A binder at this site has to deal with a mostly helical surface where greasy and aromatic side chains lie among acids and bases. Covering the nonpolar patches is favorable, but any polar group buried along the way gives up its water and needs a new partner. The target is a DUF86 domain-containing protein from Candidatus Uhrbacteria, and the binder is a nanobody. All structures and binding outcomes here are computed, with no experiment behind them.

Target sequence: MENDELYRAHIIEAIERIERFTVGMDYEHFRDDDKTIAAVVRQFEIIGEAVKSLSIEFTRRYPSIPWQSIAGMRDKLIHQYFGVDVREVWHSATVDIPKLKKTLTGE

Starting nanobody: QVQLVETGGGLVQPGGSLKLSCAASGSISSFLAVGWYRQAPGKQRELVATMSFLGMTDSEDSVKGRFTISRDNAKNTVYLQMNSLKPEDTAVYYCNAKESTSDDAAYWGQGTQVTVSS

Here is the predicted structure of the unmutated complex.
Amino acid sequence: MENDELYRAHIIEAIERIERFTVGMDYEHFRDDDKTIAAVVRQFEIIGEAVKSLSIEFTRRYPSIPWQSIAGMRDKLIHQYFGVDVREVWHSATVDIPKLKKTLTGE
Amino acid sequence: QVQLVETGGGLVQPGGSLKLSCAASGSISSFLAVGWYRQAPGKQRELVATMSFLGMTDSEDSVKGRFTISRDNAKNTVYLQMNSLKPEDTAVYYCNAKESTSDDAAYWGQGTQVTVSS
């Protein structure tokens, strides 16, 4: 329980970094920005690791969140032979992450 | 290349339930989003429910709590569970899948009719 709030704070901080990294961008500019892509993927790793550390009690409070999918999101977005799937990274950063933040912040 | 086929529509009484299925000819686990839309007679097609690549869901306010989108990647199928059906839910329901953030990369099914009447 005490550790849950630490990990929740880490998730929110990583989400806020993704928001700052992508502010004012569209997909066409994002796809050509290798540095920003790498930074966003790093935040997905941080989120995934933090989610793995949340207690079952915490995750049961939010049954609408696909916790297992989020825990593995880096692996879903990186292909060994084809590199990073930039379309999926962009969609997750601009659609999925805002929904996760809204759910976790109690809106 | 990808084909979507909806099934499970029909006639149902108010308060009843239906489960729609959308079978895809390609893998749905690789799409950015899947969803259900509906079009009532004389109205524009409207979004009903979506599921993102990571499984985050969203739905129109008028169906929240009554309709649930889900998917089974092994069966390559998207579902819409519809409970507590009302006459205003009467429409043709369409399955949709998107490969990118562009609307031009969307695939649509042919639709299945849902009719809610006493």

Residues are numbered sequentially along each chain, not by an antibody scheme. Mutations are always in the binder, and each mutant is built on and compared with the current lead, the best design up to that point.

## Mutant 1: F53W

F53 is in CDR2 and has no contacts to assign, since the starting design has no reliable placement on the target. With F53W, predicted binding improves greatly. W53 rests against target K76, L77 and E88, and hydrogen bonds to target S92 and the E88 backbone. The indole probably anchors the loop by combining a broad nonpolar face with an NH donor. This mutant becomes the current lead.

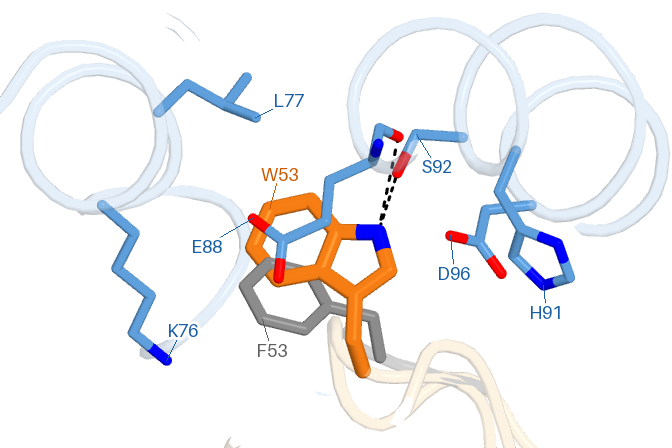
F53W near target K76, L77, E88 and S92, with the old side chain gray, the new one orange and target residues blue. In every panel, a dashed line is a polar contact in that particular model; the text counts only contacts that most of the models share.

## Mutant 2: W53Y

W53 holds those contacts with target K76, L77, E88 and S92. Introduce W53Y and what you get is a steep decline in predicted binding. The binder no longer settles in a definite position. Tyrosine is also an aromatic donor, but its smaller ring and differently placed polar group probably cannot stand in for the indole.

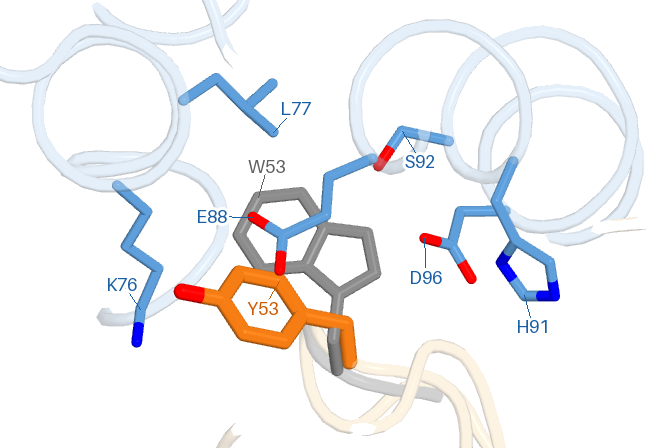
W53Y beside target K76, L77, E88 and S92.

## Mutant 3: D103N

D103, in CDR3, makes no consistent contact with the target. In the computational screen, D103N is predicted to weaken binding sharply. No dependable complex emerges. The contacts do not explain this, though the lost negative charge may matter at longer range.

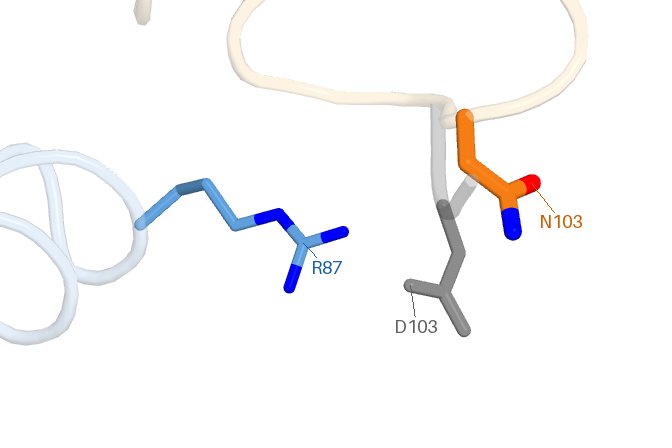
D103N with target R87.

## Mutant 4: D104P

The neighboring D104 also lacks a lasting target contact. Following D104P, the binder is expected to bind much more weakly. Its placement becomes uncertain. Proline removes a charge and restricts the backbone, so it may distort CDR3, but the contacts offer no evidence.

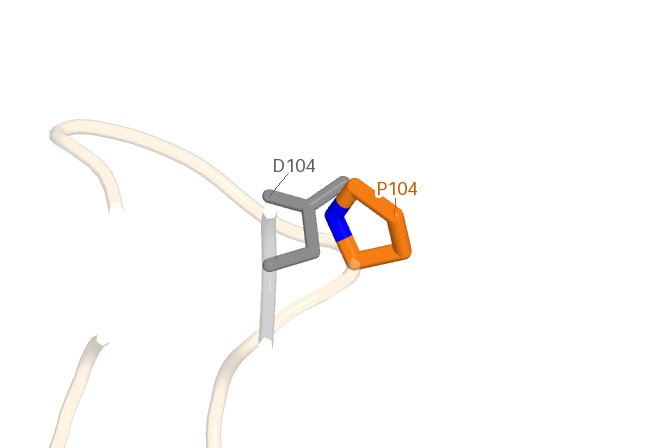
D104P, with no target residue close enough to draw.

## Mutant 5: M56E

M56, in CDR2, lies against target P66, D96, K99 and L100. Versus the current lead, the M56E mutant is predicted to be by far the weaker binder. It has no well-defined docking position. A carboxylate is probably a poor substitute for a flexible nonpolar chain here, particularly beside target D96.

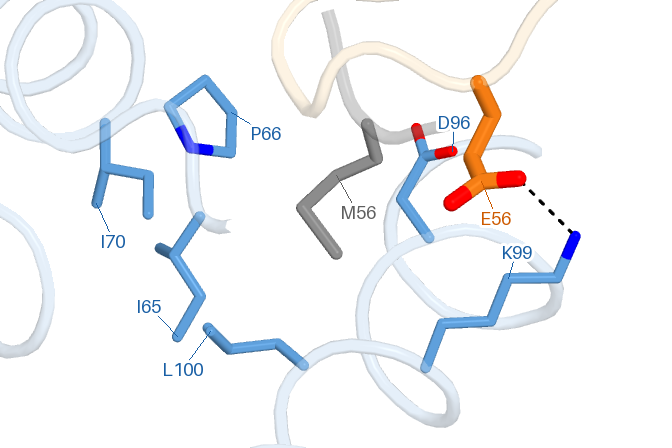
M56E among target P66, D96, K99 and L100.

## Mutant 6: L32M and D103N

L32, in CDR1, leans on target R87 and E88, while D103 has no regular partner. When L32M and D103N are combined, modelled binding worsens greatly. The complex cannot be placed with confidence. D103N does this alone, so the pair says little about methionine beyond its failure to compensate.

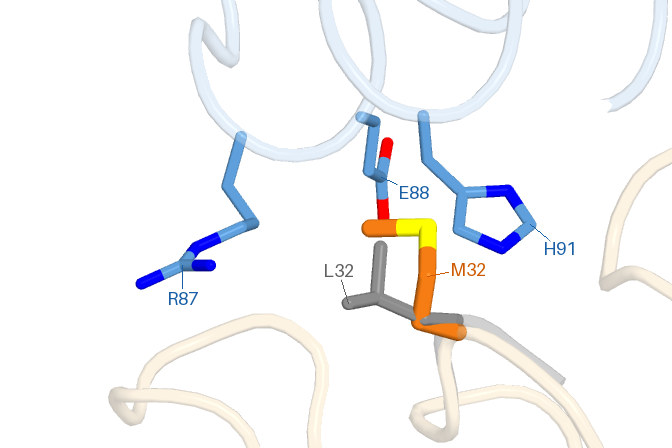
L32M next to target R87, E88 and H91.

## Mutant 7: G55R and T57V

In CDR2, G55 grazes target P66, and T57 brushes target S64 and K99. Introduce G55R with T57V and the result is a large predicted decline in binding. No clear binding mode survives. Arginine's bulk and charge or the loss of the threonine hydroxyl could be responsible, and the two cannot be separated.

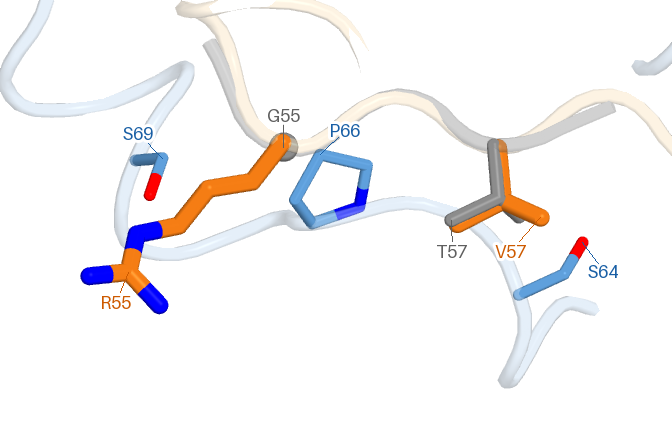
G55R and T57V laid onto the earlier design's pose, near target S64, P66 and S69.

## Mutant 8: S52F and S100G

S52, in CDR2, hydrogen bonds to target D96, and S100, in CDR3, only skims target R87. The screen predicts that S52F with S100G weakens binding severely. The binder loses its defined position. Phenylalanine cannot make serine's hydrogen bond and glycine may loosen CDR3, so either could contribute.

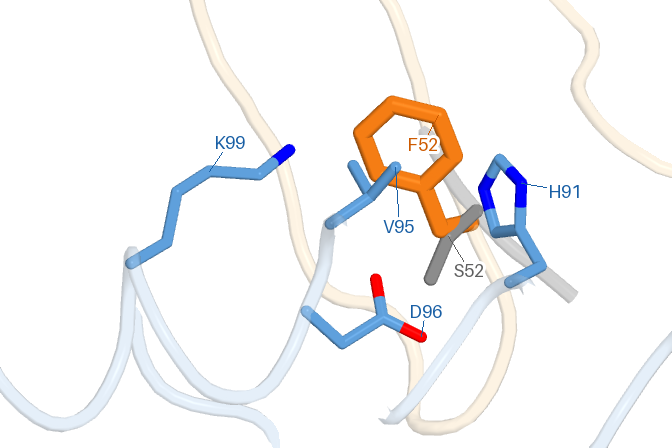
S52F laid onto the earlier design's pose, near target H91, V95, D96 and K99.

## Mutant 9: A33Y and M56I

A33, in CDR1, makes glancing contact with target H91, while M56 covers target P66, D96, K99 and L100. Following A33Y and M56I, modelled binding is much weaker. No trustworthy pose remains. Tyrosine may crowd the interface, or branched isoleucine may lack methionine's reach, but neither is tested alone.

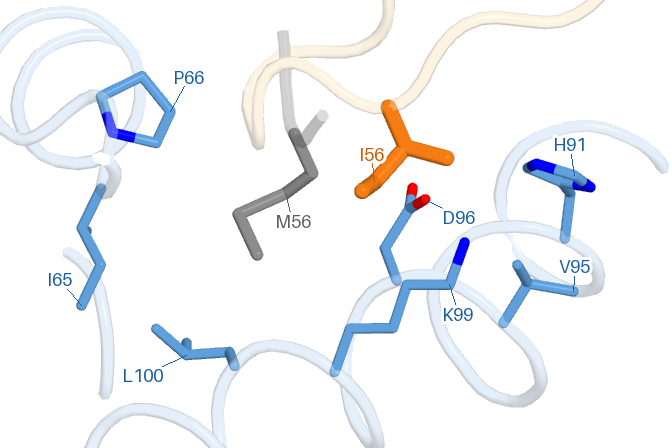
M56I near target P66, D96, K99 and L100.

## Mutant 10: L54I

L54, in CDR2, sits against target S69, I70, M73 and D96, and its backbone hydrogen bonds to S69. Versus the current lead, the L54I mutant is predicted to be the stronger binder. I54 keeps the packing with S69, M73 and D96 but gives up I70 and the hydrogen bond. Meanwhile, the backbone of binder S30 gains a hydrogen bond to target R87. The local contacts do not explain the gain, so the new branching may help by subtly reseating the binder. L54I is carried forward.

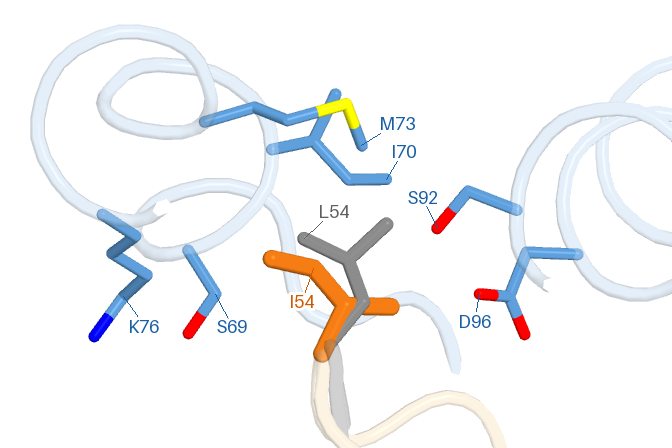
L54I beside target S69, I70, M73 and D96.

## Mutant 11: T101R

T101, in CDR3, nestles against target Y27 and W90. With T101R, predicted binding worsens. R101 finds no stable partner. Binder D103 gains salt bridges to target R31 and R87, but the backbone hydrogen bonds from binder S30 and E99 to R87 disappear, as does the contact of W53 with target H91. Arginine is probably too long for this aromatic spot, and the salt bridges do not appear to repay the loss.

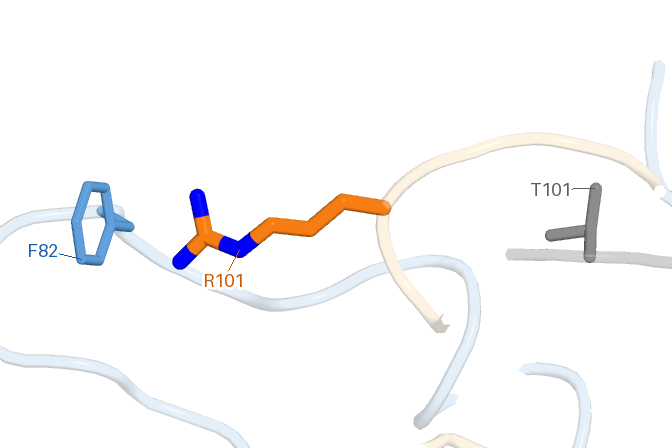
T101R near target F82, with the old binder laid onto the new pose.

## Mutant 12: L32K

In the current lead, L32 touches target R87, E88 and H91. Introduce L32K and what you get is a sharp fall in predicted binding. The docking becomes unreliable. Although target E88 is a possible partner, lysine gives up leucine's compact nonpolar shape and brings positive charge toward R87.

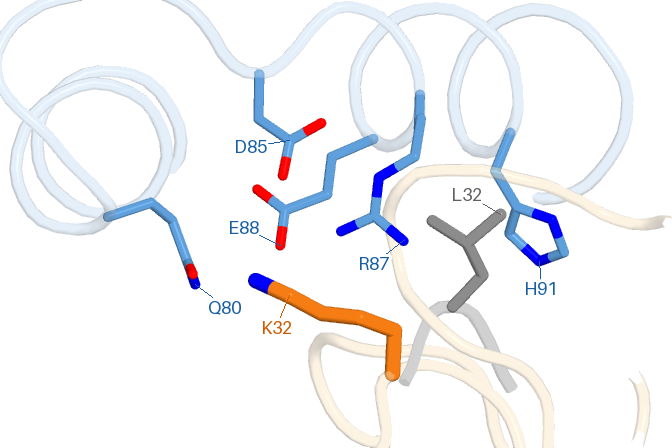
L32K laid onto the earlier design's pose, near target R87, E88 and H91.

## Mutant 13: L32F

L32F puts a ring in place of the leucine that meets target R87, E88 and H91. In the screen, it is predicted to weaken binding greatly. F32 touches the same residues, but the binder shifts. The S30 and E99 backbones lose their hydrogen bonds to target R87, and W53 loses target H91. Being hydrophobic seems insufficient here, as the larger ring probably pushes the binder out of register.

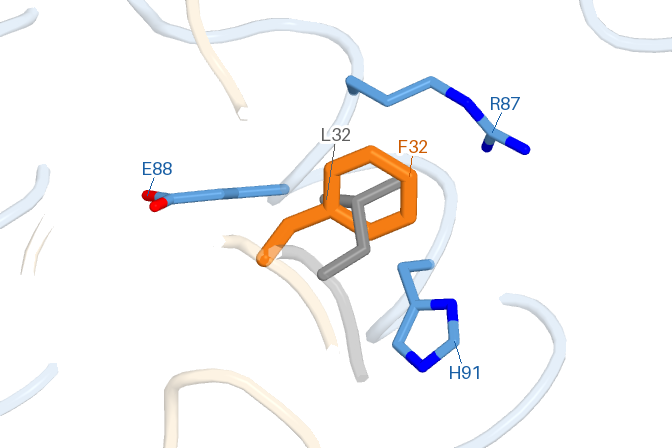
L32F against target R87, E88 and H91.

## Mutant 14: W53Y

W53Y is now tried on the I54 background, where W53 contacts target H91 as well as K76, L77, E88 and S92. Following the mutation, the binder is expected to bind far more weakly. Again no settled pose is found, suggesting that I54 does not relieve the dependence on tryptophan.

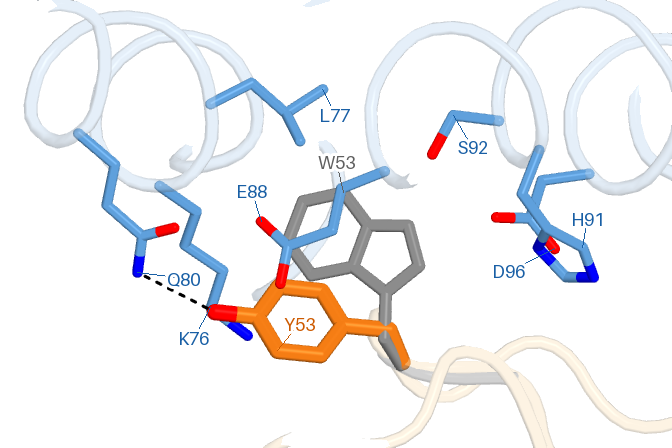
W53Y among target K76, L77, E88, H91 and S92.

## Mutant 15: L32R

L32R places a guanidinium group where leucine adjoins target R87, E88 and H91. Versus the current lead, this mutant is predicted to be much the weaker binder. It has no convincing placement. Together with lysine and phenylalanine, arginine suggests that this position needs leucine's size and shape as well as its neutrality.

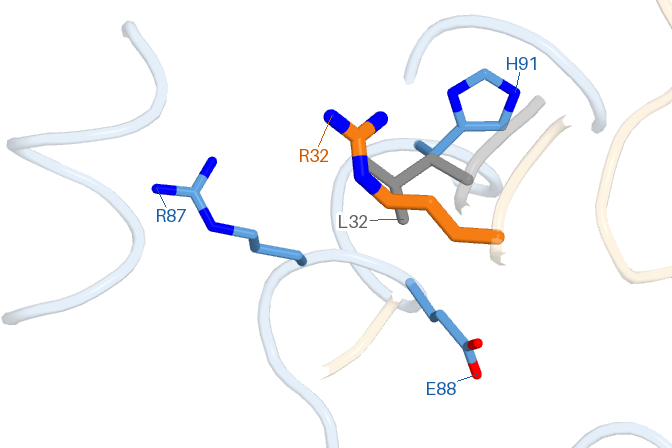
L32R near target R87, E88 and H91.

## Mutant 16: W53R

W53 spans target K76, L77, E88 and H91 and hydrogen bonds to S92 and the E88 backbone. With W53R, computed binding worsens drastically. The complex is left undefined. Arginine can donate hydrogen bonds, but it lacks the rigid double ring and may be repelled by target K76.

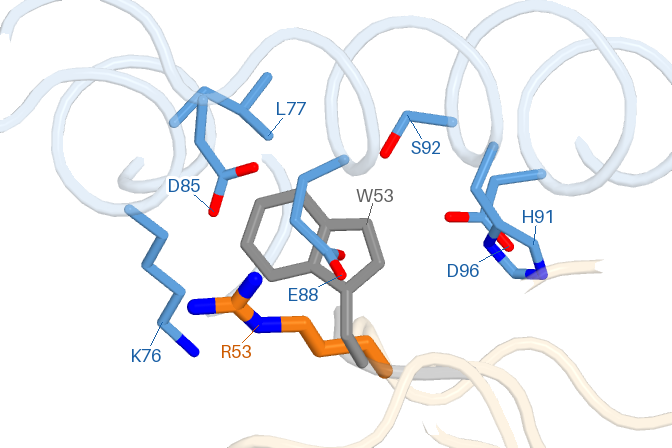
W53R beside target K76, L77, E88 and S92.

## Mutant 17: S30R and T101N

S30, in CDR1, hydrogen bonds through its backbone to target R87, and T101 lies against target Y27 and W90. Introduce S30R with T101N and what you get is a predicted improvement in binding. R30 retains the backbone bond, although its charge sits close to the like charge of R87. N101 keeps both aromatic contacts and adds a hydrogen bond to the R87 backbone. That bond is a plausible source of the gain, but neither mutation is isolated. Both join the current lead.

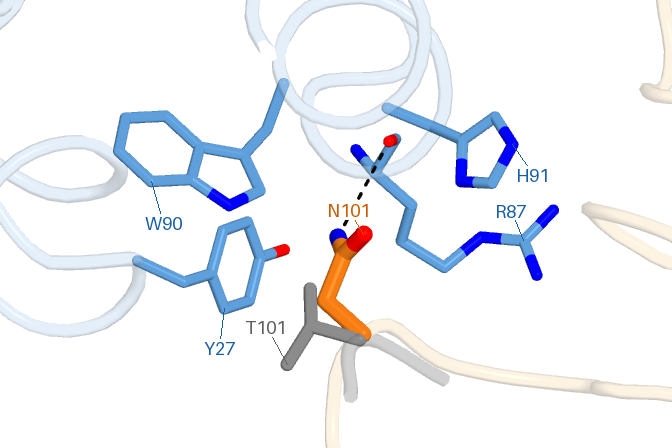
T101N with target Y27, R87, W90 and H91.

## Mutant 18: G55E and A105E

G55 has only slight contact with target P66, and A105, in CDR3, has no persistent target contact. The screen predicts that G55E with A105E leaves binding about unchanged. E55 rests on target P66 and hydrogen bonds to target S69, while E105 remains unengaged. Binder M56 loses its contact with target I65, which may offset the additions. Neither mutation is kept.

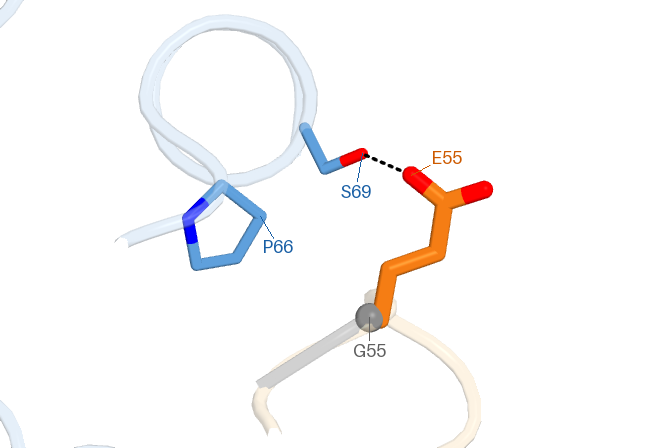
G55E near target P66 and S69.

## Mutant 19: G55E and E99R

Here G55, at the edge of target P66, changes along with CDR3 residue E99, whose backbone hydrogen bonds to target R87. Following G55E and E99R, modelled binding is far weaker. E55 again reaches target P66 and S69, but R99 has no steady contact. Binder R30 loses its bond to target R87, and N101 leaves target Y27 and W90. Since G55E is tolerated alongside A105E, the likelier cause is E99R, which reverses a charge near R87.

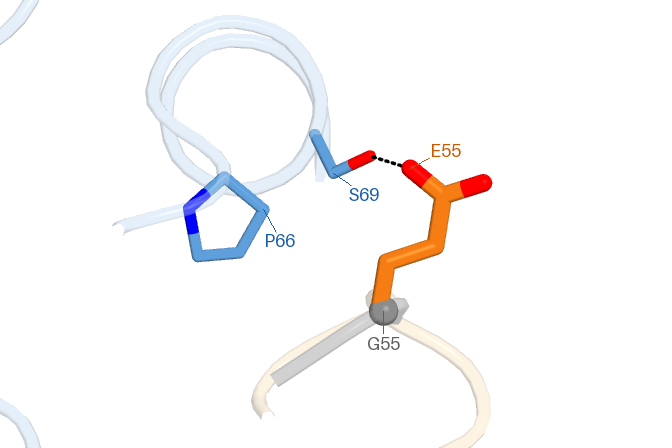
G55E beside target P66 and S69.

## What this target wants

The best design overall is mutant 17, carrying S30R, F53W, L54I and T101N. It has a confidently modelled interface and is predicted to bind far better than the start.

Final nanobody: QVQLVETGGGLVQPGGSLKLSCAASGSISRFLAVGWYRQAPGKQRELVATMSWIGMTDSEDSVKGRFTISRDNAKNTVYLQMNSLKPEDTAVYYCNAKESNSDDAAYWGQGTQVTVSS

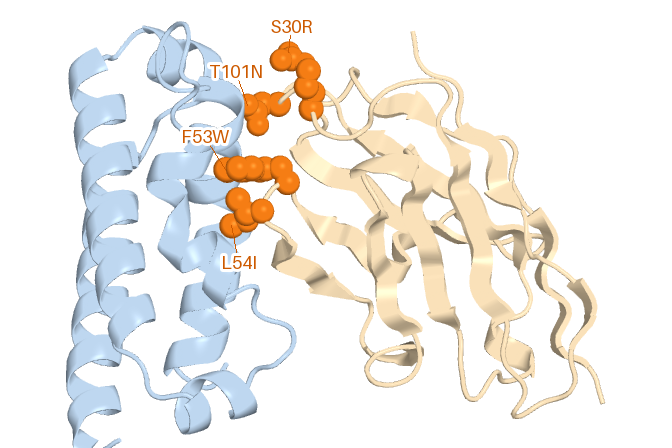
The final complex, with the target pale blue, the binder pale orange and side chains that differ from the start shown as orange spheres.

The predictions favor an interface centered on CDR2. Binder position 53 needs tryptophan, which covers target K76, L77, E88 and H91 and hydrogen bonds to S92 and the E88 backbone. Isoleucine is preferred to leucine at 54, against target S69, M73 and D96. Methionine suits 56, across target I65, P66, D96 and K99. Binder S52 bonds to target D96 and binder D58 contacts target K99, though neither is tested alone.

CDR1 and CDR3 meet around target R87, which hydrogen bonds to the backbones of binder residues 30 and 99. Here the models favor leucine at 32 and a small polar side chain at 101, either threonine or, in combination with R30, asparagine, against target Y27 and W90.

The predictions argue against phenylalanine, tyrosine or arginine at binder position 53, glutamate at 56, larger or basic residues at 32, and arginine at 101 and probably 99. They also favor keeping D103 and D104, where the tested replacements are costly even though neither aspartate steadily touches the target.